# Mutating a helical minibinder against a gamma-glutamylcyclotransferase family protein

Target, a gamma-glutamylcyclotransferase family protein from Desulfobulbus: MNQFLFVYGTLKQGFPNHSLMKGAYCIGAGHTARKFAMYKHVVPYVIKGQAVTHIHGEVYSIHPSMLETLDLFEGNPVWNCRELVDVVLDADASQVSAWMYFSDTAVGDLVESGVYTRD

Starting minibinder, 92 residues: DEFFDELFDELFKILKEEMKERIKEGGVPLTPELQEFLELMAKHFAARITSLVMEEMKKNPGLTEEEIEEMMRKIIQKVIDATIDFVVKQQQ

Folding the sequences together gives this model.
């Protein structure tokens, strides 16, 4: 049974690590229902404990086996954890429960918009 | 800035080469797809370790070079082991 994953960083379409999403089906763009803080130093770091802005990204339907690859990539349990969060889809404002990776450590500068962009 | 750029480059080189050597020693064919995956993982881990070191040095200005190197060595080994275990498991 497929699950949903919300990605907001380098796994997004057009970003360097998107190839790791091969085989996943993009549901569409969305944003987190709750507010978090995104920091950036080369890559983004999203912190649970700070309510700054909605985080923007993309929702994918993924086979559960992909979570093993993605957990390795995101450094779970070394640096990150993943939790289910509510995501509001941009196209129709519907909500889905999706996995999202969070960092224990804020690194770099605050991204006030909650939108990770390439430099 | 220059210190962290050099750290990233060195970590990327170490991670990439050590993971490739471990895969070869394990008898797993080093296909172009696997090489690409390992390079992607090495680059990502190098960036994350560099950022972690930067943050730790900010929090603890008294850290010695030896303490930083030991911290990095432990993390490097952990991520290499995790990657190799993952790759070997995929062969089964």
């Amino acid at each position: 049974m497929n699950q949903f994953l919300f990605v907001y960083g380098t796994l997004k379409q057009g970003f360097p690590n998107h190839s790791l999403m091969k085989g996943a089906y993009c549901i569409g763009a969305g944003h987190t229902a709750r507010k978090f803080a995104m920091y950036k130093h080369v890559v983004p770091y999203v912190i649970k404990g700070q309510a700054v802005t909605h985080i923007h990204g993309e929702v994918y339907s993924i086979h559960p086996s992909m979570l093993e690859t993605l957990d390795l990539f995101e450094g779970n349990p070394v640096w990150n954890c993943r939790e289910l969060v509510d995501v509001v889809l941009d196209a129709d404002a519907s909500q889905v429960s999706a996995w999202m990776y969070f960092s224990d450590t804020a690194v770099g500068d605050l991204v006030e918009s909650g939108v990770y962009t390439r430099d | 800035d220059e210190f962290f750029d050099e750290l990233f480059d060195e970590l990327f080189k170490i991670l990439k080469e050590e993971m490739k050597e471990r895969i070869k020693e394990g008898g797993v064919p080093l296909t172009p797809e696997l090489q690409e995956f390992l390079e992607l993982m090495a680059k990502h881990f190098a960036a994350r370790i560099t950022s972690l070191v930067m943050e730790e040095m900010k929090k603890n200005p008294g850290l010695t070079e030896e303490e930083i190197e030991e911290m990095m060595r432990k993390i490097i080994q952990k991520v290499i082991d995790a990657t190799i275990d993952f790759v070997v498991k995929q062969q089964q």

The site includes a largely nonpolar helical patch (Leu20, Leu72, Phe73), Trp79 on a nearby loop, Tyr45 on a strand, and loops carrying His41, Val42, Thr105 and Val107. The binder starts out covering it with helices 2 and 3. Below, residues belong to the binder unless marked as the target's.

All structures here are models, so every effect on binding is a prediction, not a measurement.

## Step 1: R48Y

Arg48 in helix 2 lies against target Tyr45 and Trp79 and hydrogen bonds to target Asn80 and the Glu74 backbone. With tyrosine there, predicted affinity decreases. The ring keeps the aromatic neighbors but makes neither hydrogen bond, suggesting that a long, flexible donor fits better.

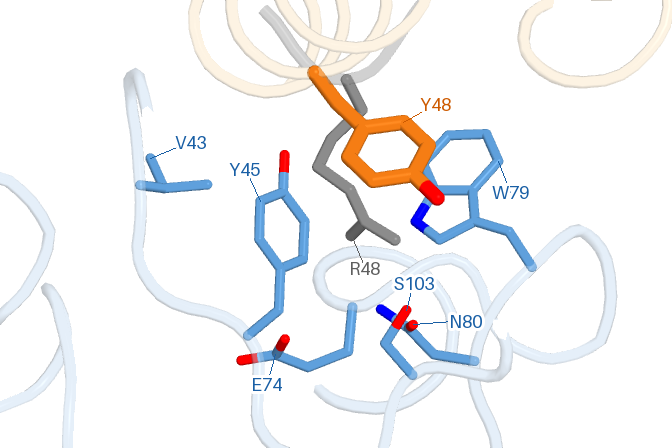
R48Y near target Tyr45, Glu74, Trp79 and Asn80, with the old side chain gray, the new one orange and target residues blue. Dashes in these pictures mark polar contacts in a single prediction; the description keeps to bonds found in a majority of the models.

## Step 2: F45Y + A47R + I49M + L52I

In helix 2, Phe45 contacts target Leu72 and Trp79, and Ile49 also meets that tryptophan. Ala47 only grazes target Tyr45, as Leu52 does Trp79. The combination underperforms in silico. The new Tyr45 bonds to the target Leu72 backbone, Arg47 reaches target Val42, and Met49 and Ile52 touch target Trp79. Contacts slip elsewhere, including Arg48 with target Tyr45, but no single mutation can be blamed.

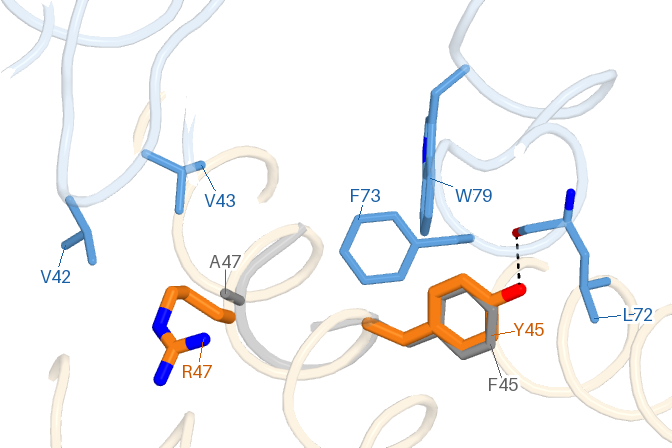
F45Y and A47R with target Val42, Leu72, Phe73 and Trp79.

## Step 3: S51W + M54T + V79I + F86T

Ser51 hydrogen bonds to target His41 and Tyr45, and Met54 leans on the same histidine. In helix 3, Val79 touches target Trp79, while Phe86 covers target Glu68, Thr69 and Leu72. Computed binding goes down sharply, and the model cannot place the binder reliably. Crowding at the serine's position and loss of the phenylalanine's surface are both plausible causes.

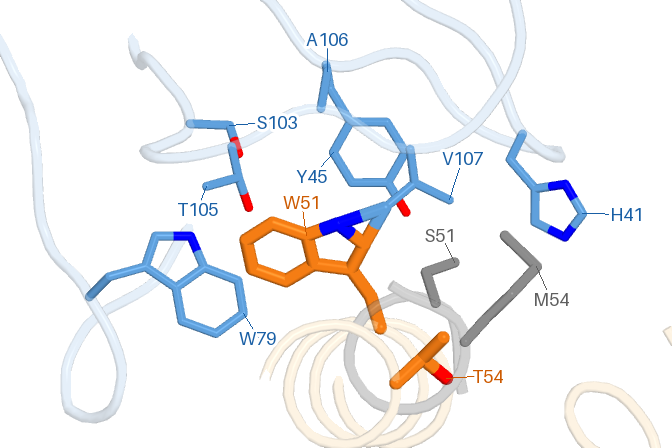
S51W and M54T with target His41, Tyr45, Thr105 and Val107.

## Step 4: F45L + I75L

Phe45 and Ile75 both contact target Trp79, with Phe45 also on target Leu72. This pair comes out far behind in the prediction, with no dependable binding mode. Leucine may be too small to replace the ring at 45, though I75L could contribute.

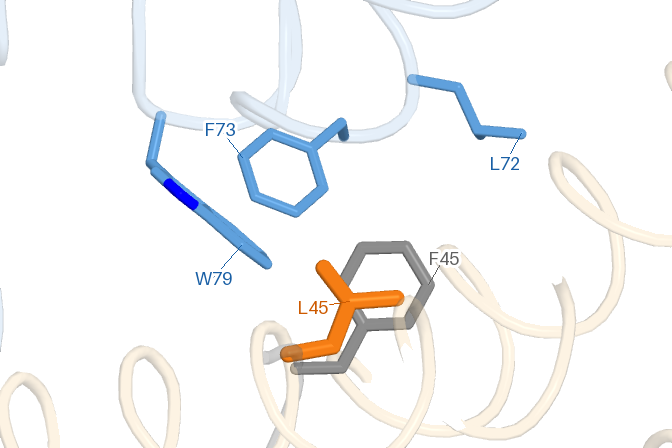
F45L beside target Leu72, Phe73 and Trp79.

## Step 5: V79R

Val79 offers target Trp79 a short, branched side chain. Arginine outperforms it in silico, and V79R enters the working design. Arg79 keeps that contact and Leu52 gains one with the same ring, although Arg48 loses its bond to target Asn80. A long, cationic side chain probably suits the indole's electron-rich face.

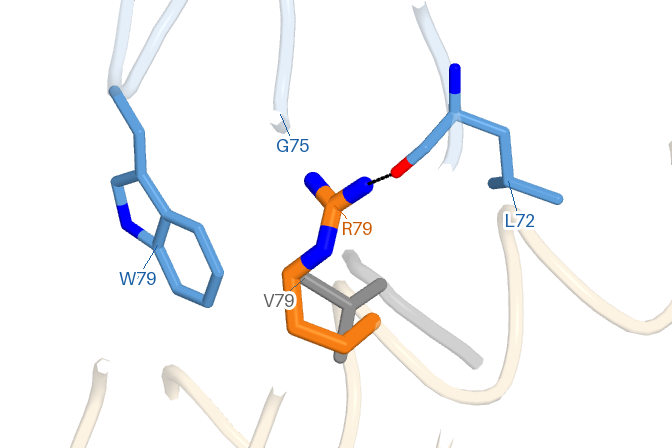
V79R with target Leu72, Gly75 and Trp79.

## Step 6: F4Y + K78Q

Neither Phe4 in helix 1 nor Lys78 in helix 3 has a steady target contact in the working design. Predicted affinity increases, and both mutations stay. Tyr4 meets target His41 and Val42, while Gln78 just brushes target Val78. Bringing helix 1 into the interface is the likelier explanation, but the two are not tested separately.

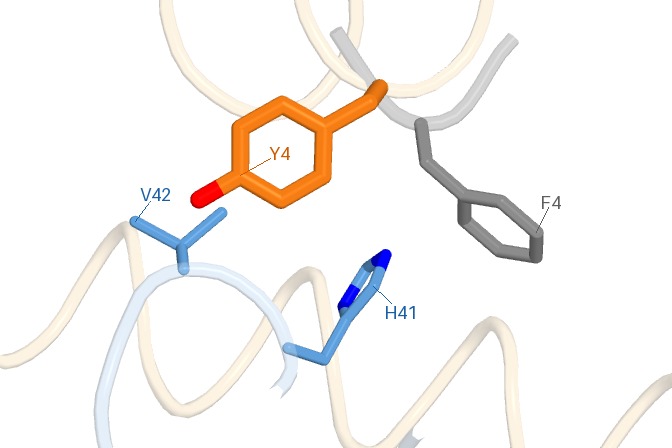
F4Y next to target His41 and Val42.

## Step 7: L40H + H44L

Leu40 sits on target Leu20 and Phe73. One turn along, His44 touches that phenylalanine and hydrogen bonds to its backbone. The double mutant underperforms badly in silico and has no trustworthy docked structure. It puts a polar ring on a greasy patch and removes a hydrogen-bonding group, and either could hurt.

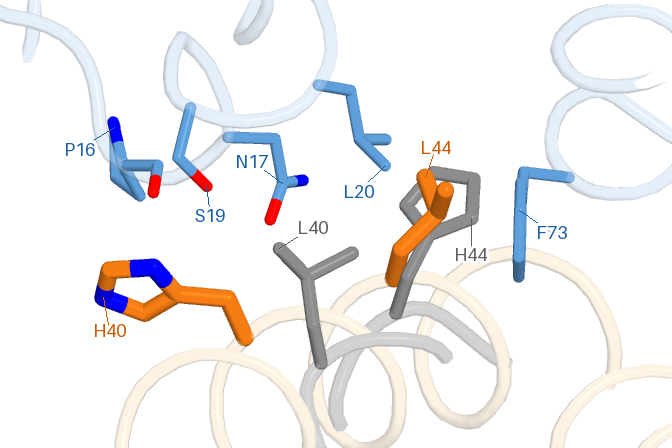
L40H and H44L near target Asn17, Leu20 and Phe73.

## Step 8: Y4F + L40W + R48I + R79K

Tyr4 contacts target His41 and Val42, Leu40 target Leu20 and Phe73, and Arg48 target Tyr45 and Trp79. Arg79 touches that tryptophan and by now bonds to the target Leu72 backbone. Computed binding goes down steeply, and the binder docks differently. Phe4 loses contact, Trp40 lands on target Thr10 and Pro16, Ile48 meets target Glu74, and Lys79 bonds to the target backbone at Leu72 and Gly75. Tryptophan's bulk might force the shift, but the mutations cannot be disentangled.

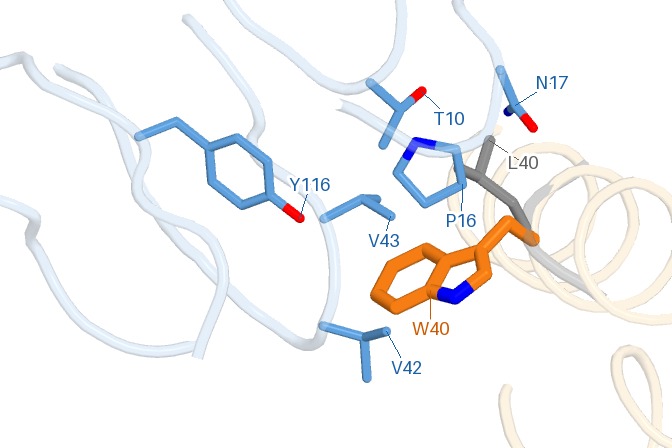
L40W with target Thr10, Pro16 and Asn17, with the old binder laid onto the new pose.

## Step 9: H44Q

His44 provides both a backbone hydrogen bond and side-chain contact at target Phe73. Glutamine comes out behind in the prediction. It retains both interactions, but Ser51 loses its bond to the target His41 backbone. Perhaps the rigid ring seats helix 2 more precisely.

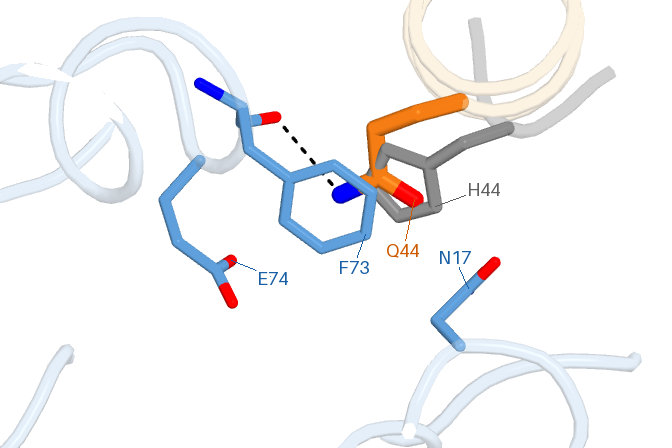
H44Q with target Asn17, Phe73 and Glu74.

## Step 10: Y4W + F37L + L40M + I49E

Tyr4 lies on target His41 and Val42, Phe37 and Leu40 cover the patch around target Leu20, and Ile49 meets target Trp79. Predicted affinity decreases greatly. Trp4 keeps its partners, but Leu37 retreats to target Thr69, Met40 trades target Phe73 for Asn17, and Glu49 hardly reaches the tryptophan. His44 also loses its backbone bond. Thinner hydrophobic coverage is a reasonable explanation.

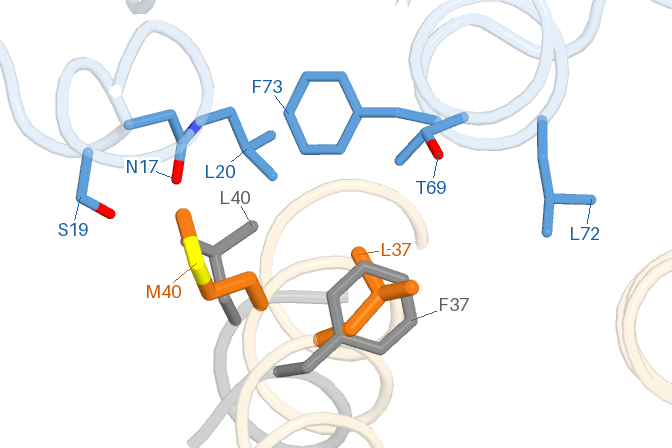
L40M and F37L near target Leu20, Thr69, Leu72 and Phe73.

## Step 11: H44Q + F45Y

His44 engages target Phe73, and Phe45 rests on target Trp79. Computed binding is essentially unchanged, so the working design stands. Gln44 keeps the histidine's contacts, and binder Tyr45 adds a hydrogen bond to the target Leu72 backbone. Since H44Q alone costs something, the new hydroxyl seems to compensate.

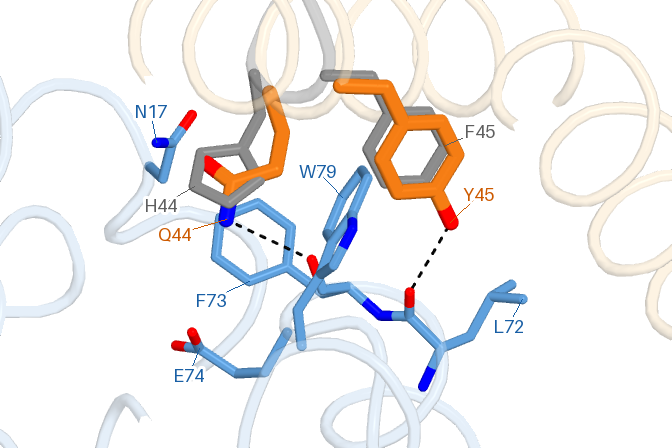
H44Q and F45Y with target Leu72, Phe73 and Trp79.

## Step 12: R48K

Arg48 spans target Tyr45 and Trp79. On its own, lysine underperforms in silico. It keeps the tryptophan and bonds to the target Glu74 backbone, but loses the tyrosine, and Thr83 slips off target Leu72. The broader guanidinium group may bridge the rings better in this setting.

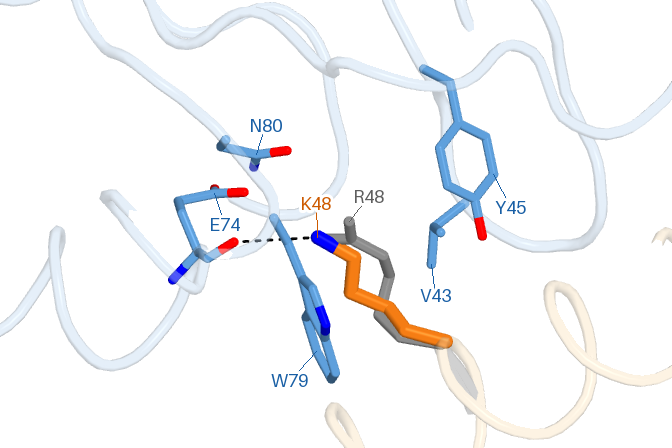
R48K among target Tyr45, Glu74, Trp79 and Asn80.

## Step 13: F45Y + R48K + E55H + I84V

Phe45 and Arg48 share target Trp79, with Arg48 also on target Tyr45. Glu55 touches target Val107, and Ile84 has no steady partner. This set comes out ahead in the prediction and becomes the working design. Binder Tyr45 again bonds to the target Leu72 backbone, and His55 reaches target Thr105 as well as Val107. Lys48 touches only the tryptophan, and Val84 stays off the interface. The added contacts may outweigh the lysine's cost.

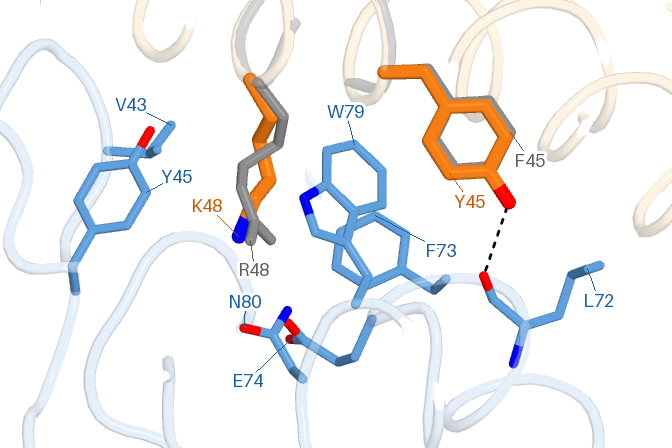
R48K and F45Y with target Tyr45, Leu72, Phe73 and Trp79.

## Step 14: M41L

Met41 in helix 2 nestles against target Leu72 and Phe73. Predicted affinity holds about level, and the mutation is not kept. Leucine makes the same contacts, so either nonpolar side chain appears adequate.

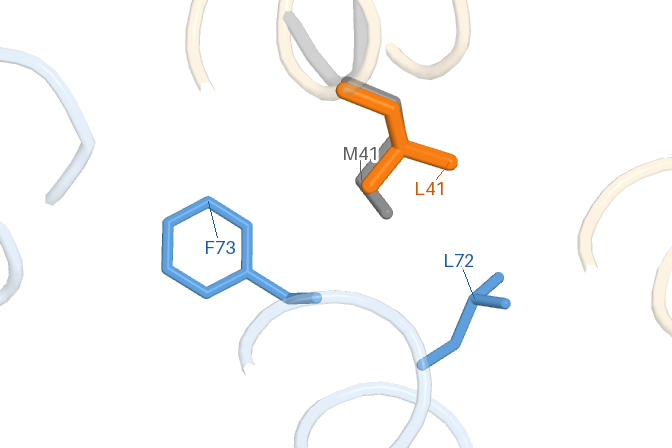
M41L against target Leu72 and Phe73.

## Step 15: G26E + M41L + A47T + I75N

Met41 contacts target Leu72 and Phe73, while Gly26, Ala47 and Ile75 currently have no steady target partners. Computed binding goes up, and all four are carried forward. Thr47 meets target Val42 and Asn75 hydrogen bonds to target Trp79. Leu41 keeps the methionine's contacts, Glu26 makes none, and Lys48 gains target Tyr45. With M41L neutral alone, Thr47 and Asn75 are the likeliest contributors.

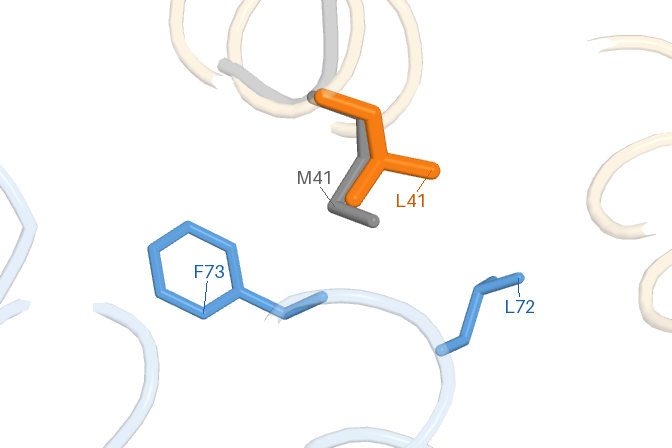
M41L, one of this step's mutations, with target Leu72 and Phe73.

## Step 16: K48T + R79M + T83V + F86I

Lys48 spans target Tyr45 and Trp79. Arg79 contacts target Gly75 and Trp79 and bonds to the Leu72 backbone. Thr83 skims that leucine, and Phe86 covers it along with target Glu68 and Thr69. Predicted affinity decreases sharply. Thr48 loses the tyrosine, Met79 touches target Val78 and Trp79 without the backbone bond, and Ile86 loses target Thr69, though Val83 gains on the leucine. Removing both positive charges beside the indole may be part of the cost.

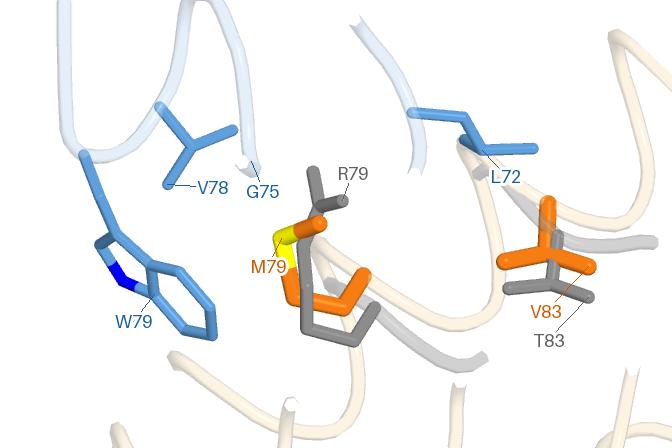
R79M and T83V with target Leu72, Gly75, Val78 and Trp79.

## What this target wants from a binder

The best design comes from step 15 and far outperforms the start in silico, with a confidently modeled interface: DEFYDELFDELFKILKEEMKERIKEEGVPLTPELQEFLELLAKHYATKITSLVMHEMKKNPGLTEEEIEEMMRKNIQQRIDATVDFVVKQQQ

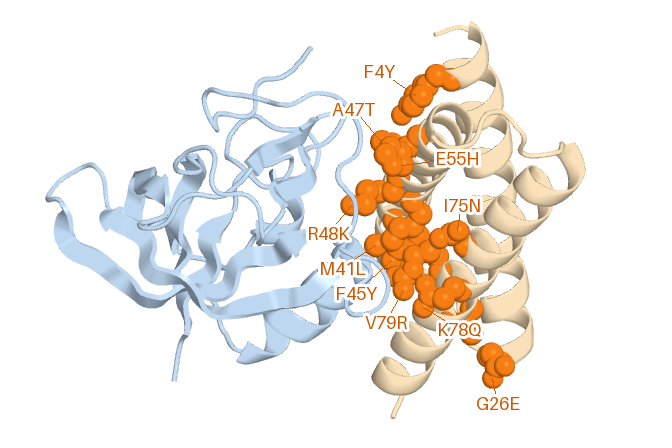
The final complex, with the target pale blue, the binder pale orange and side chains that differ from the start as orange spheres.

The predictions favor nonpolar coverage of target Leu20, Leu72 and Phe73, supplied by Phe37, Leu40, leucine or methionine at 41, and Phe86. Histidine is preferred at 44, against target Phe73.

Around target Trp79, they favor an aromatic at 45, hydrophobic Ile49, and long, positive side chains at 48 and 79. Arginine does best at 48 in single swaps, though lysine works in combination. Binder Tyr45 and Arg79 also hydrogen bond to the target Leu72 backbone, and Asn75 to the tryptophan.

At the other loops, the best model places Tyr4, Thr47, a small hydrogen-bonding Ser51 and Met54 around target His41 and Val42, with His55 on target Thr105 and Val107.

The predictions argue against tyrosine at 48 and glutamine alone at 44. Bulk at 40 or 51, polarity at 40, an acid at 49, short side chains at 48, and loss of the rings at 37, 45 or 86 also look risky, though that evidence comes only from combined mutations.